Engineer: This site on an Actinomycetes YdhG-like domain-containing protein mixes tyrosines and a methionine with positively charged side chains and exposed loop backbone. A binder has to cover the greasy parts while satisfying the polar ones.

The target sequence is: MDEAVRRYRDEIAGPHQPLFDRLHRLILTTCPDAEVALSYGMPTYRVGTRRLNLGAWKHGLSLYVSPHRDGGFSTRHPELAAGKGTIKLTTEAAADISDKEFQDLIRAALGN

The starting 76-residue minibinder is: SEEERKELKEAADMFFSIVRDRMDNSDDLKKDLQLKDLLKEFMPFVGFDPAELRRFLREDGGFSDEQVEEIMEVLQ

Backbone model:
Amino acid sequence: MDEAVRRYRDEIAGPHQPLFDRLHRLILTTCPDAEVALSYGMPTYRVGTRRLNLGAWKHGLSLYVSPHRDGGFSTRHPELAAGKGTIKLTTEAAADISDKEFQDLIRAALGN
Amino acid sequence: SEEERKELKEAADMFFSIVRDRMDNSDDLKKDLQLKDLLKEFMPFVGFDPAELRRFLREDGGFSDEQVEEIMEVLQ
Repeated sequence: MDEAVRRYRDEIAGPHQPLFDRLHRLILTTCPDAEVALSYGMPTYRVGTRRLNLGAWKHGLSLYVSPHRDGGFSTRHPELAAGKGTIKLTTEAAADISDKEFQDLIRAALGN
Repeated sequence: SEEERKELKEAADMFFSIVRDRMDNSDDLKKDLQLKDLLKEFMPFVGFDPAELRRFLREDGGFSDEQVEEIMEVLQ
């Protein structure tokens, strides 16, 4: 794990760290070619010109994806969508989302 | 180049998403370090001065004049 990303993860509120670790693992296993670095003040995953940002907020984590590249995730989970391309997760809400569904989101965001 | 154009488009899409989300969820926008880092990174990347950023936020981002000034205060 990149040192700046590791520091960011260690500074996330303790209850949210397991969700970060789950999503970080799912992003890198789904898109093993993704480069991860700190950008825009948060972990950023890139494949070519595609980006996915994973940032902390007071009640959980946000995923920032391009608005048209979420594989229908926001349509299936409209209560997690916060405008265009933002997905707001609490630990509780994320527990009801399967790894496969997160992988589909990640693949849409970073894949071809 | 075409690759640079695509990278710029992706960066702009992400920029607006993050700005809007931080404005909706930050208790004190002036102290939002993630928003500050975003703005400090985005402006040099696209080559904008502050007036160009204001215009971009208003016209392409759809932010109100009050929202634009609130965002610009983060940079001061």

Analyst: Nothing here is measured in a lab: the structures and the effect of each swap are computed predictions. Each variant is compared with the parent sequence, meaning the best design so far.

Engineer: Is the Glu10→Asp variant predicted to be the better binder here?

Analyst: No, predicted comparable, so the parent sequence stays. On the binder's first helix, Glu10 rests against target Thr49 and hydrogen-bonds to target Ser66. The shorter Asp only grazes that serine, which suggests these contacts contribute little.

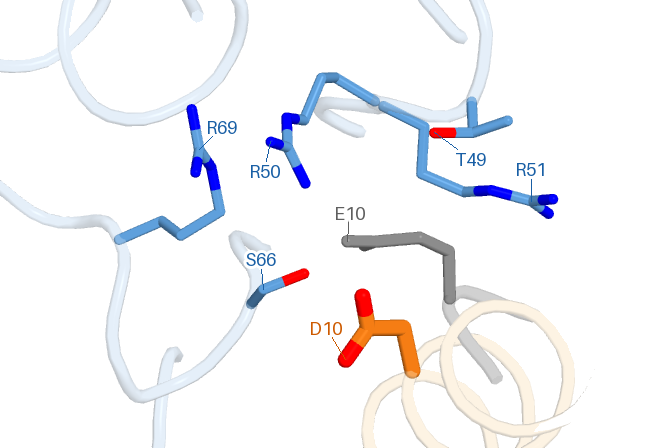
Glu10→Asp near target Thr49 and Ser66, with the old side chain gray, the new one orange and target residues blue. Each close-up shows one of several predicted models, with close polar atoms joined by dashes; some don't hold up in repeat predictions, and the text doesn't count them.

Engineer: Does Glu3→Tyr/Gln34→Met improve complementarity with the target?

Analyst: No, predicted binding is about the same, and neither swap is kept. Binder position 3 skims target Thr49 either way. On the second helix, Met34 trades glutamine's hydrogen bonds to target Tyr8 and the Ala56 backbone for packing against target Met42.

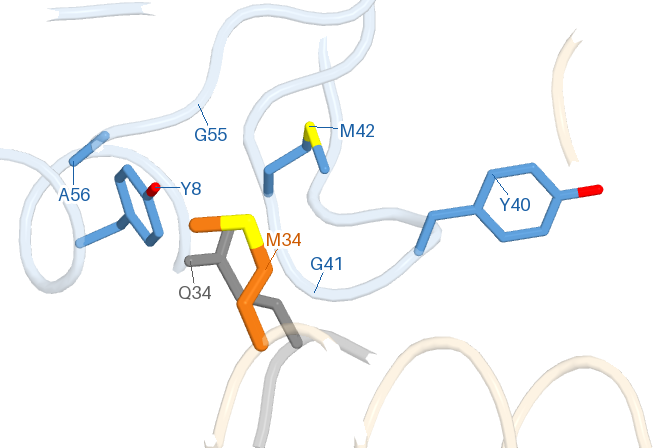
Gln34→Met with target Tyr8, Met42 and Ala56.

Engineer: Does Ser17→Asp favour binding or disfavour it?

Analyst: Favours it in the prediction, and Asp17 joins the parent sequence. Ser17, on the first helix, hydrogen-bonds to the backbone of target Lys84. Asp nestles against the target's Gly83 and Lys84, bonding to the backbone of Lys84, Gly85 and Thr86 and to the Thr86 side chain. A carboxylate can accept several hydrogen bonds at once, which probably suits this loop.

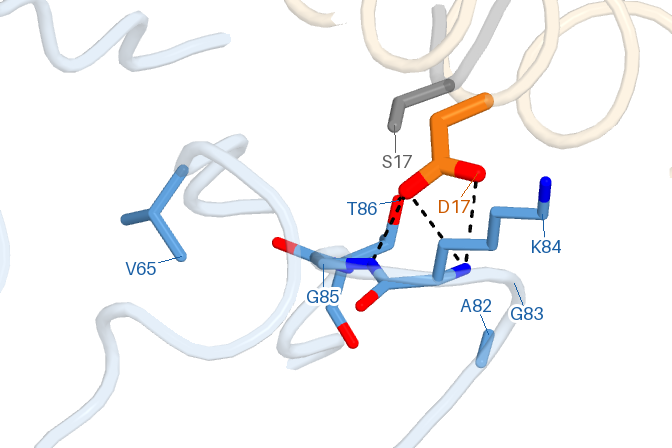
Ser17→Asp with target Gly83, Lys84, Gly85 and Thr86.

Engineer: Is Met14→Tyr predicted to give the better binder?

Analyst: No, predicted far worse, so Met stays. Both side chains reach from the first helix to target Arg51, Tyr64, Val65 and Ser66. However, binder Asp13 loses contact with target Pro67, and Asp17 loses its bond to the target's Thr86 backbone. The rigid ring may be displacing its neighbours.

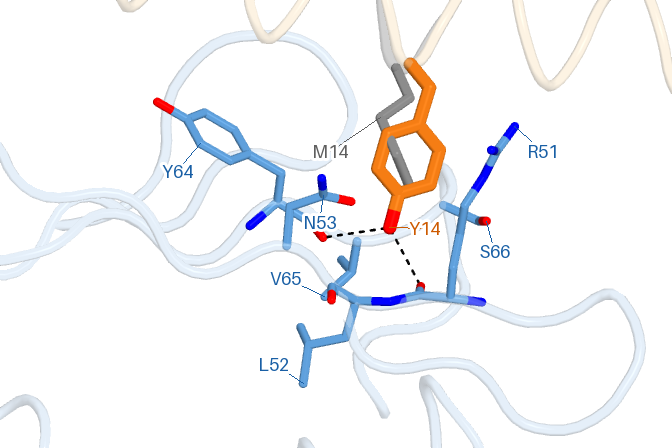
Met14→Tyr with target Arg51, Tyr64, Val65 and Ser66.

Engineer: Does Asp21→Pro/Gln34→Ile improve the fit at the interface?

Analyst: No, predicted binding worsens sharply, and the pair is dropped. In the parent sequence, Asp21 hydrogen-bonds to target Ser62 and Tyr64 and forms a salt bridge with target Lys88, while Gln34 bonds to target Tyr8. The variant cannot be placed reliably. Proline removes the carboxylate and may distort the first helix, but its effect cannot be separated from that of Ile34.

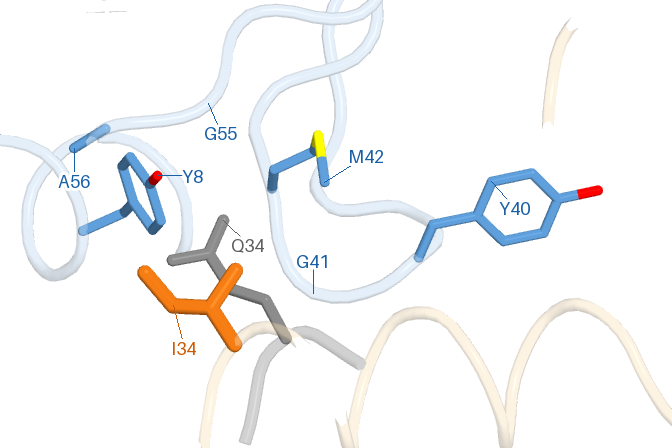
Gln34→Ile near target Tyr8 and Gly41, with the variant laid onto the earlier design's pose.

Engineer: Does Glu7→Pro/Asp17→Lys favour binding or disfavour it?

Analyst: It is predicted to disfavour it strongly, so neither is kept. Binder Glu7 lies against target Thr49, and Asp17 holds the loop around target Lys84. With no trustworthy pose for the variant, its contacts are unknown. Proline could disrupt the first helix, and lysine cannot accept the hydrogen bonds that Asp does. Either could be responsible.

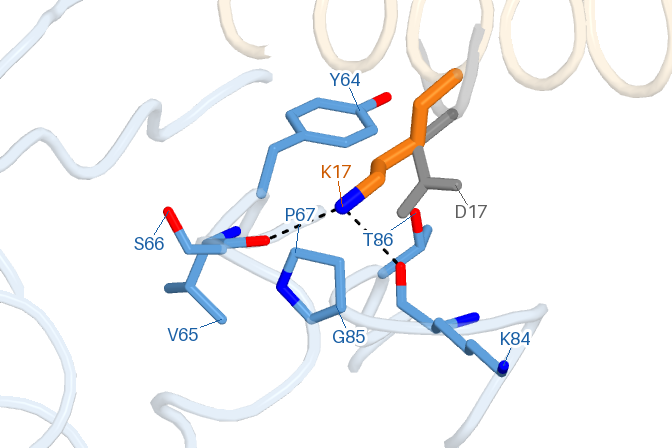
Asp17→Lys with target Lys84, Gly85 and Thr86.

Engineer: Is the Ala11→Glu variant predicted to bind better?

Analyst: Yes, predicted better, and Glu11 is carried forward. Ala11, on the first helix, has no stable contact with the target. Glutamate reaches far enough to hydrogen-bond to target Tyr40 and form a salt bridge with target Arg51, so its length and charge appear to put an idle position to use.

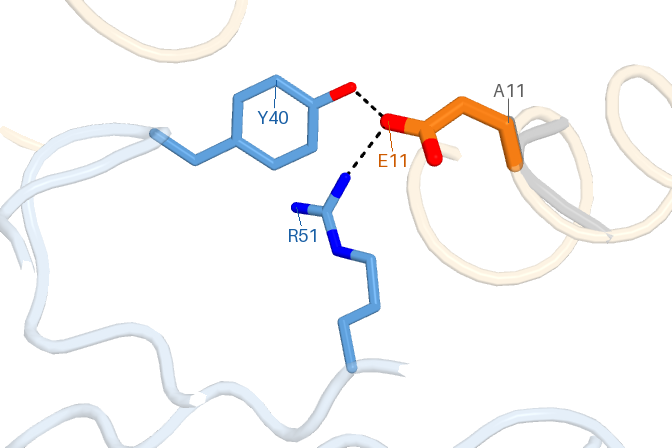
Ala11→Glu with target Tyr40 and Arg51.

Engineer: Does Ile18→Val improve complementarity?

Analyst: No, computed binding is much worse, and Ile stays. Both residues sit on the first helix against target Tyr64, though the variant loses the hydrogen bond from binder Asn25 to target Lys88. Valine may fill the space less well, but the contacts do not fully explain so large a drop.

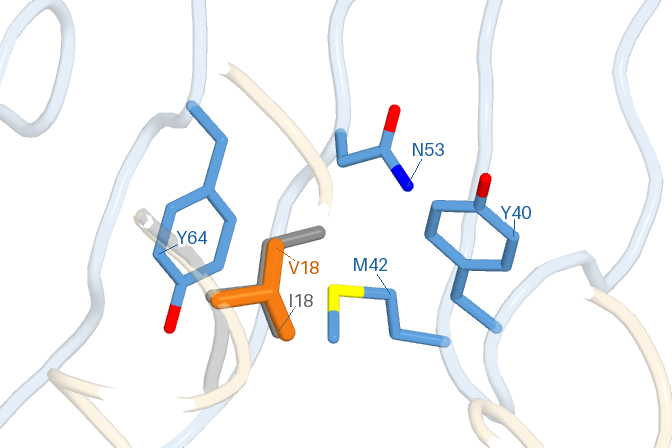
Ile18→Val with target Tyr40, Met42, Asn53 and Tyr64.

Engineer: Does Glu7→Asp favour binding or disfavour it?

Analyst: Neither, it seems from the prediction, so the parent sequence stands. Glu7 leans on target Thr49, whereas Asp makes no lasting contact. This early part of the first helix looks peripheral to the interface.

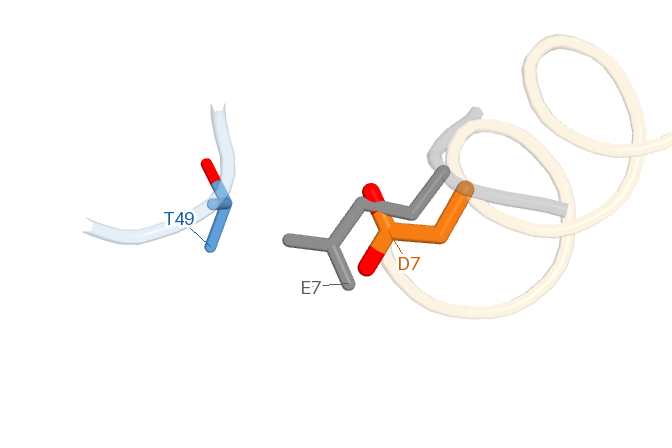
Glu7→Asp with target Thr49.

Engineer: Is Gln34→Thr predicted to make the better binder?

Analyst: No, predicted comparable, and Gln stays. Thr keeps the contact with target Gly41 but gives up the packing and hydrogen bond with target Tyr8. Meanwhile binder Ile18 picks up target Met42, and binder Asp37 leaves target Gly41. These changes may offset one another.

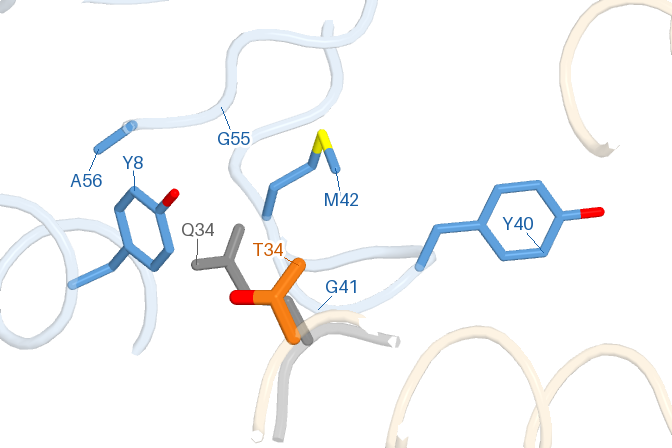
Gln34→Thr with target Tyr8, Gly41 and Met42.

Engineer: Does Asp13→Leu improve the match to the target?

Analyst: No, modelled binding worsens, so Asp remains. From the first helix, Asp13 touches target Pro67 and forms a salt bridge with target Lys84. Leucine keeps only the proline contact, and binder Arg22 and Asn25 also lose hydrogen bonds. Extra packing on target Tyr40 and Met42 apparently cannot replace the lost polar interactions.

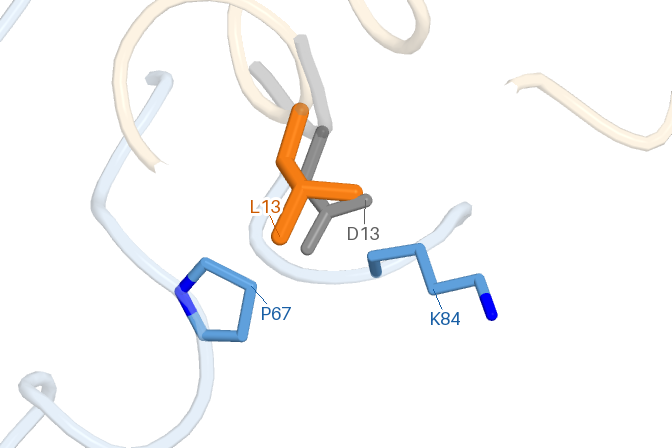
Asp13→Leu with target Pro67 and Lys84.

Engineer: Does Met14→Tyr/Gln34→Val favour binding or disfavour it?

Analyst: Disfavours it, as computed, and both are set aside. Tyr14 adds hydrogen bonds to target Asn53 and the Tyr64 backbone, while Val34 exchanges target Tyr8 and Gly41 for Met42. Binder Asp13 again parts from target Pro67. New hydrogen bonds do not guarantee a better interface.

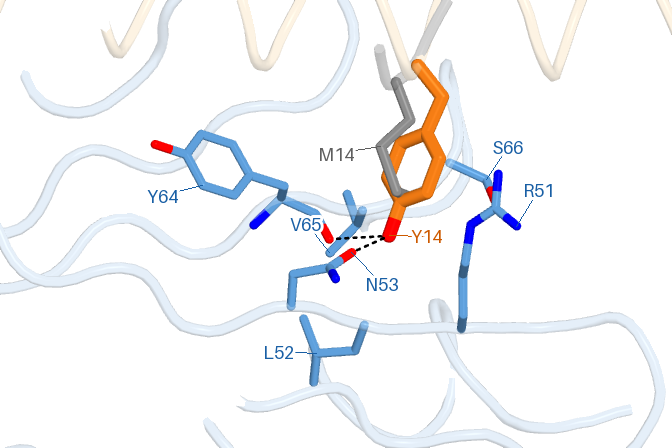
Met14→Tyr with target Arg51, Asn53 and Tyr64.

Engineer: Is the Asp17→Tyr variant predicted to be the better binder?

Analyst: No, predicted worse, so Asp17 stays. The ring lies against target Pro67, Lys84 and Gly85 but makes none of aspartate's hydrogen bonds. That supports the idea that this loop prefers a compact acceptor to a large covering surface.

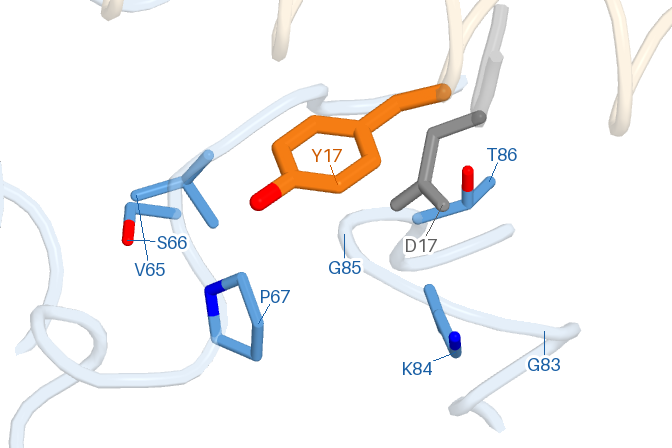
Asp17→Tyr with target Pro67, Lys84, Gly85 and Thr86.

Engineer: Does Glu41→Ile improve complementarity at the interface?

Analyst: No, binding is expected to worsen, and Glu is retained. On the second helix, Glu41 lies against target Ser39 and Tyr40, hydrogen-bonding to the serine and to the tyrosine's backbone. Isoleucine still touches the tyrosine, but its side chain cannot make either bond, which is the likely cost.

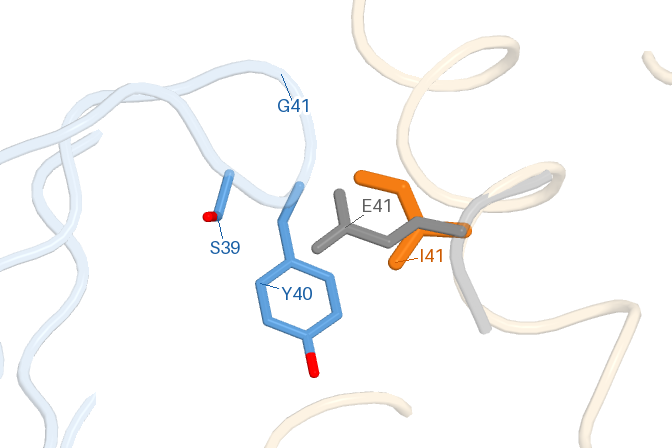
Glu41→Ile with target Ser39, Tyr40 and Gly41.

Engineer: Does Asp24→Leu/Glu41→Val help binding or hinder it?

Analyst: Hinders it greatly in the prediction, so neither is adopted. Asp24, late in the first helix, only brushes target Lys88, and Leu finds no steady partner. Val41 loses glutamate's hydrogen bonds and hardly reaches target Tyr40, while binder Gln34 lets go of target Tyr8. This fits a need for Glu41, though Leu24 may share the blame.

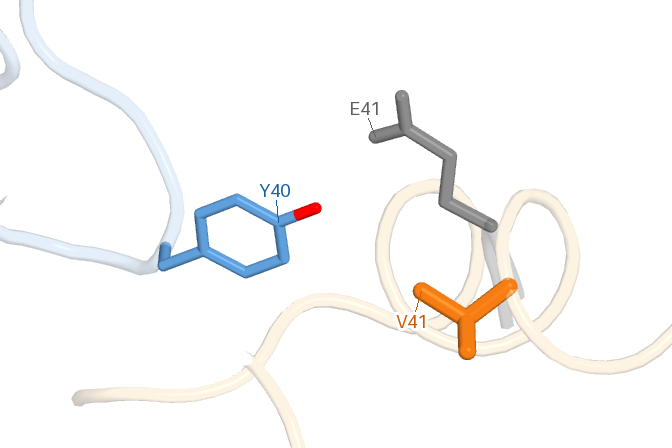
Glu41→Val near target Tyr40, with the old binder laid onto the new pose.

Engineer: Is Ile18→Met/Asp37→Ala predicted to bind better?

Analyst: Yes, predicted better, and both enter the parent sequence. Where Ile18 meets target Tyr64, the longer, flexible Met also reaches Met42 and Asn53 on the target's strands. On the second helix, Asp37 rests on target Gly41, which Ala only skims. Fuller packing by Met18 is a plausible cause, but neither swap is tested alone.

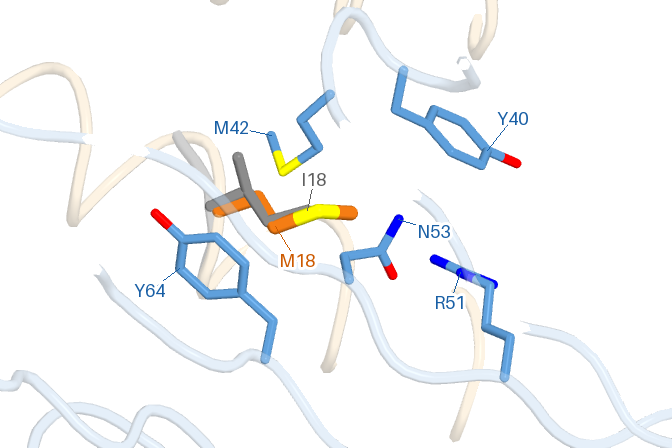
Ile18→Met with target Met42, Asn53 and Tyr64.

Engineer: Does Met18→Val/Leu38→Ala improve the fit?

Analyst: No, predicted binding worsens, and the parent sequence holds. Val18 keeps target Met42 and Tyr64 but falls short of Asn53. Ala38, on the second helix, touches target Tyr40 as leucine does. Both swaps remove hydrophobic bulk, so thinner packing at either position could account for the loss.

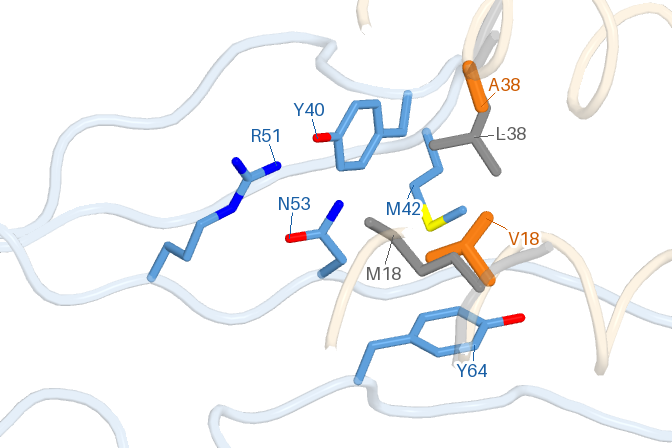
Met18→Val/Leu38→Ala with target Tyr40, Met42, Asn53 and Tyr64.

Engineer: On this parent sequence, does Met14→Tyr/Gln34→Val favour binding or disfavour it?

Analyst: Disfavours it heavily, as modelled, and the pair is not kept. Tyr14 adds contact with target Tyr64 and bonds to the backbone of target Arg51 and Ser66. Val34 touches the target only faintly, losing glutamine's hydrogen bonds to target Tyr8 and the Ala56 backbone.

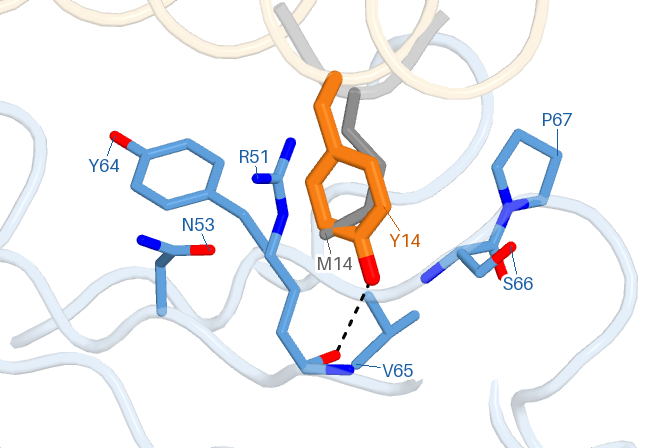
Met14→Tyr with target Arg51, Tyr64 and Ser66.

Engineer: Is Met14→Tyr alone predicted to be the better binder here?

Analyst: No, predicted worse, so Met14 remains. Tyr keeps methionine's packing partners and again adds backbone bonds to target Arg51 and Ser66, so the contacts do not explain the decline. The loss is smaller than with Val34 present, suggesting that valine carries its own cost in this background.

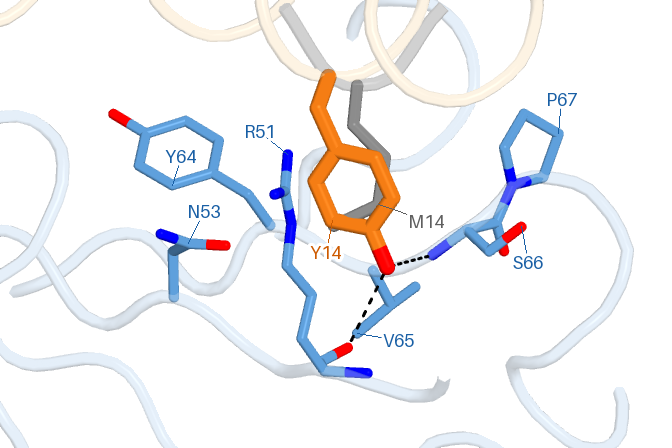
Met14→Tyr with target Arg51, Val65, Ser66 and Pro67.

Engineer: Which design is best overall?

Analyst: The one carrying Ala11→Glu/Ser17→Asp/Ile18→Met/Asp37→Ala. It is predicted to bind far better than the start, with a confidently modelled interface.

Its sequence is: SEEERKELKEEADMFFDMVRDRMDNSDDLKKDLQLKALLKEFMPFVGFDPAELRRFLREDGGFSDEQVEEIMEVLQ

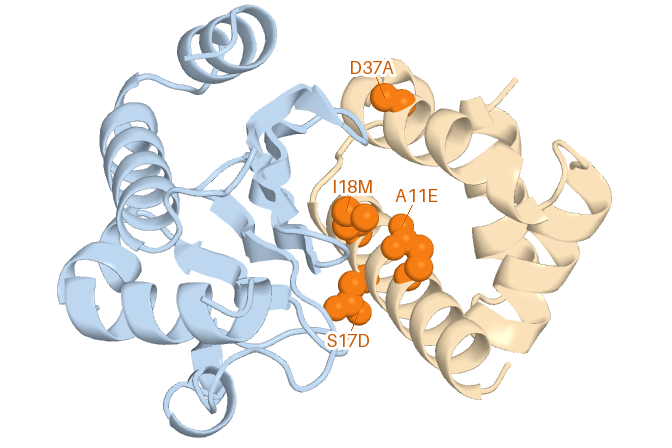
The whole final complex, with the target pale blue, the binder pale orange and side chains that differ from the start as orange spheres.

Engineer: What does this target want from a binder?

Analyst: The predictions favour carboxylates around a flexible hydrophobic centre. On the binder's first helix, Glu11 pairs with target Arg51 and Tyr40, Asp13 with target Lys84, and Asp17 with the target backbone from Lys84 to Thr86. Binder Asp21 engages target Ser62, Tyr64 and Lys88, though it is never changed alone. Among these acids, Met14 covers target Arg51, Val65 and Ser66, and Met18, which arrives together with Ala37, covers target Met42, Asn53 and Tyr64. On the second helix, Leu38 rests on target Tyr40, and Glu41 supplies hydrogen bonds to target Ser39 and the Tyr40 backbone.

The predictions disfavour tyrosine at binder position 14, valine at 18, and greasy or aromatic replacements for the acids at 13, 17 and 41. Both variants with proline in the first helix fare badly, although each carries another swap. Positions 7 and 10 tolerate aspartate, and position 34 tolerates threonine or methionine in the backgrounds tried, while valine there looks best avoided.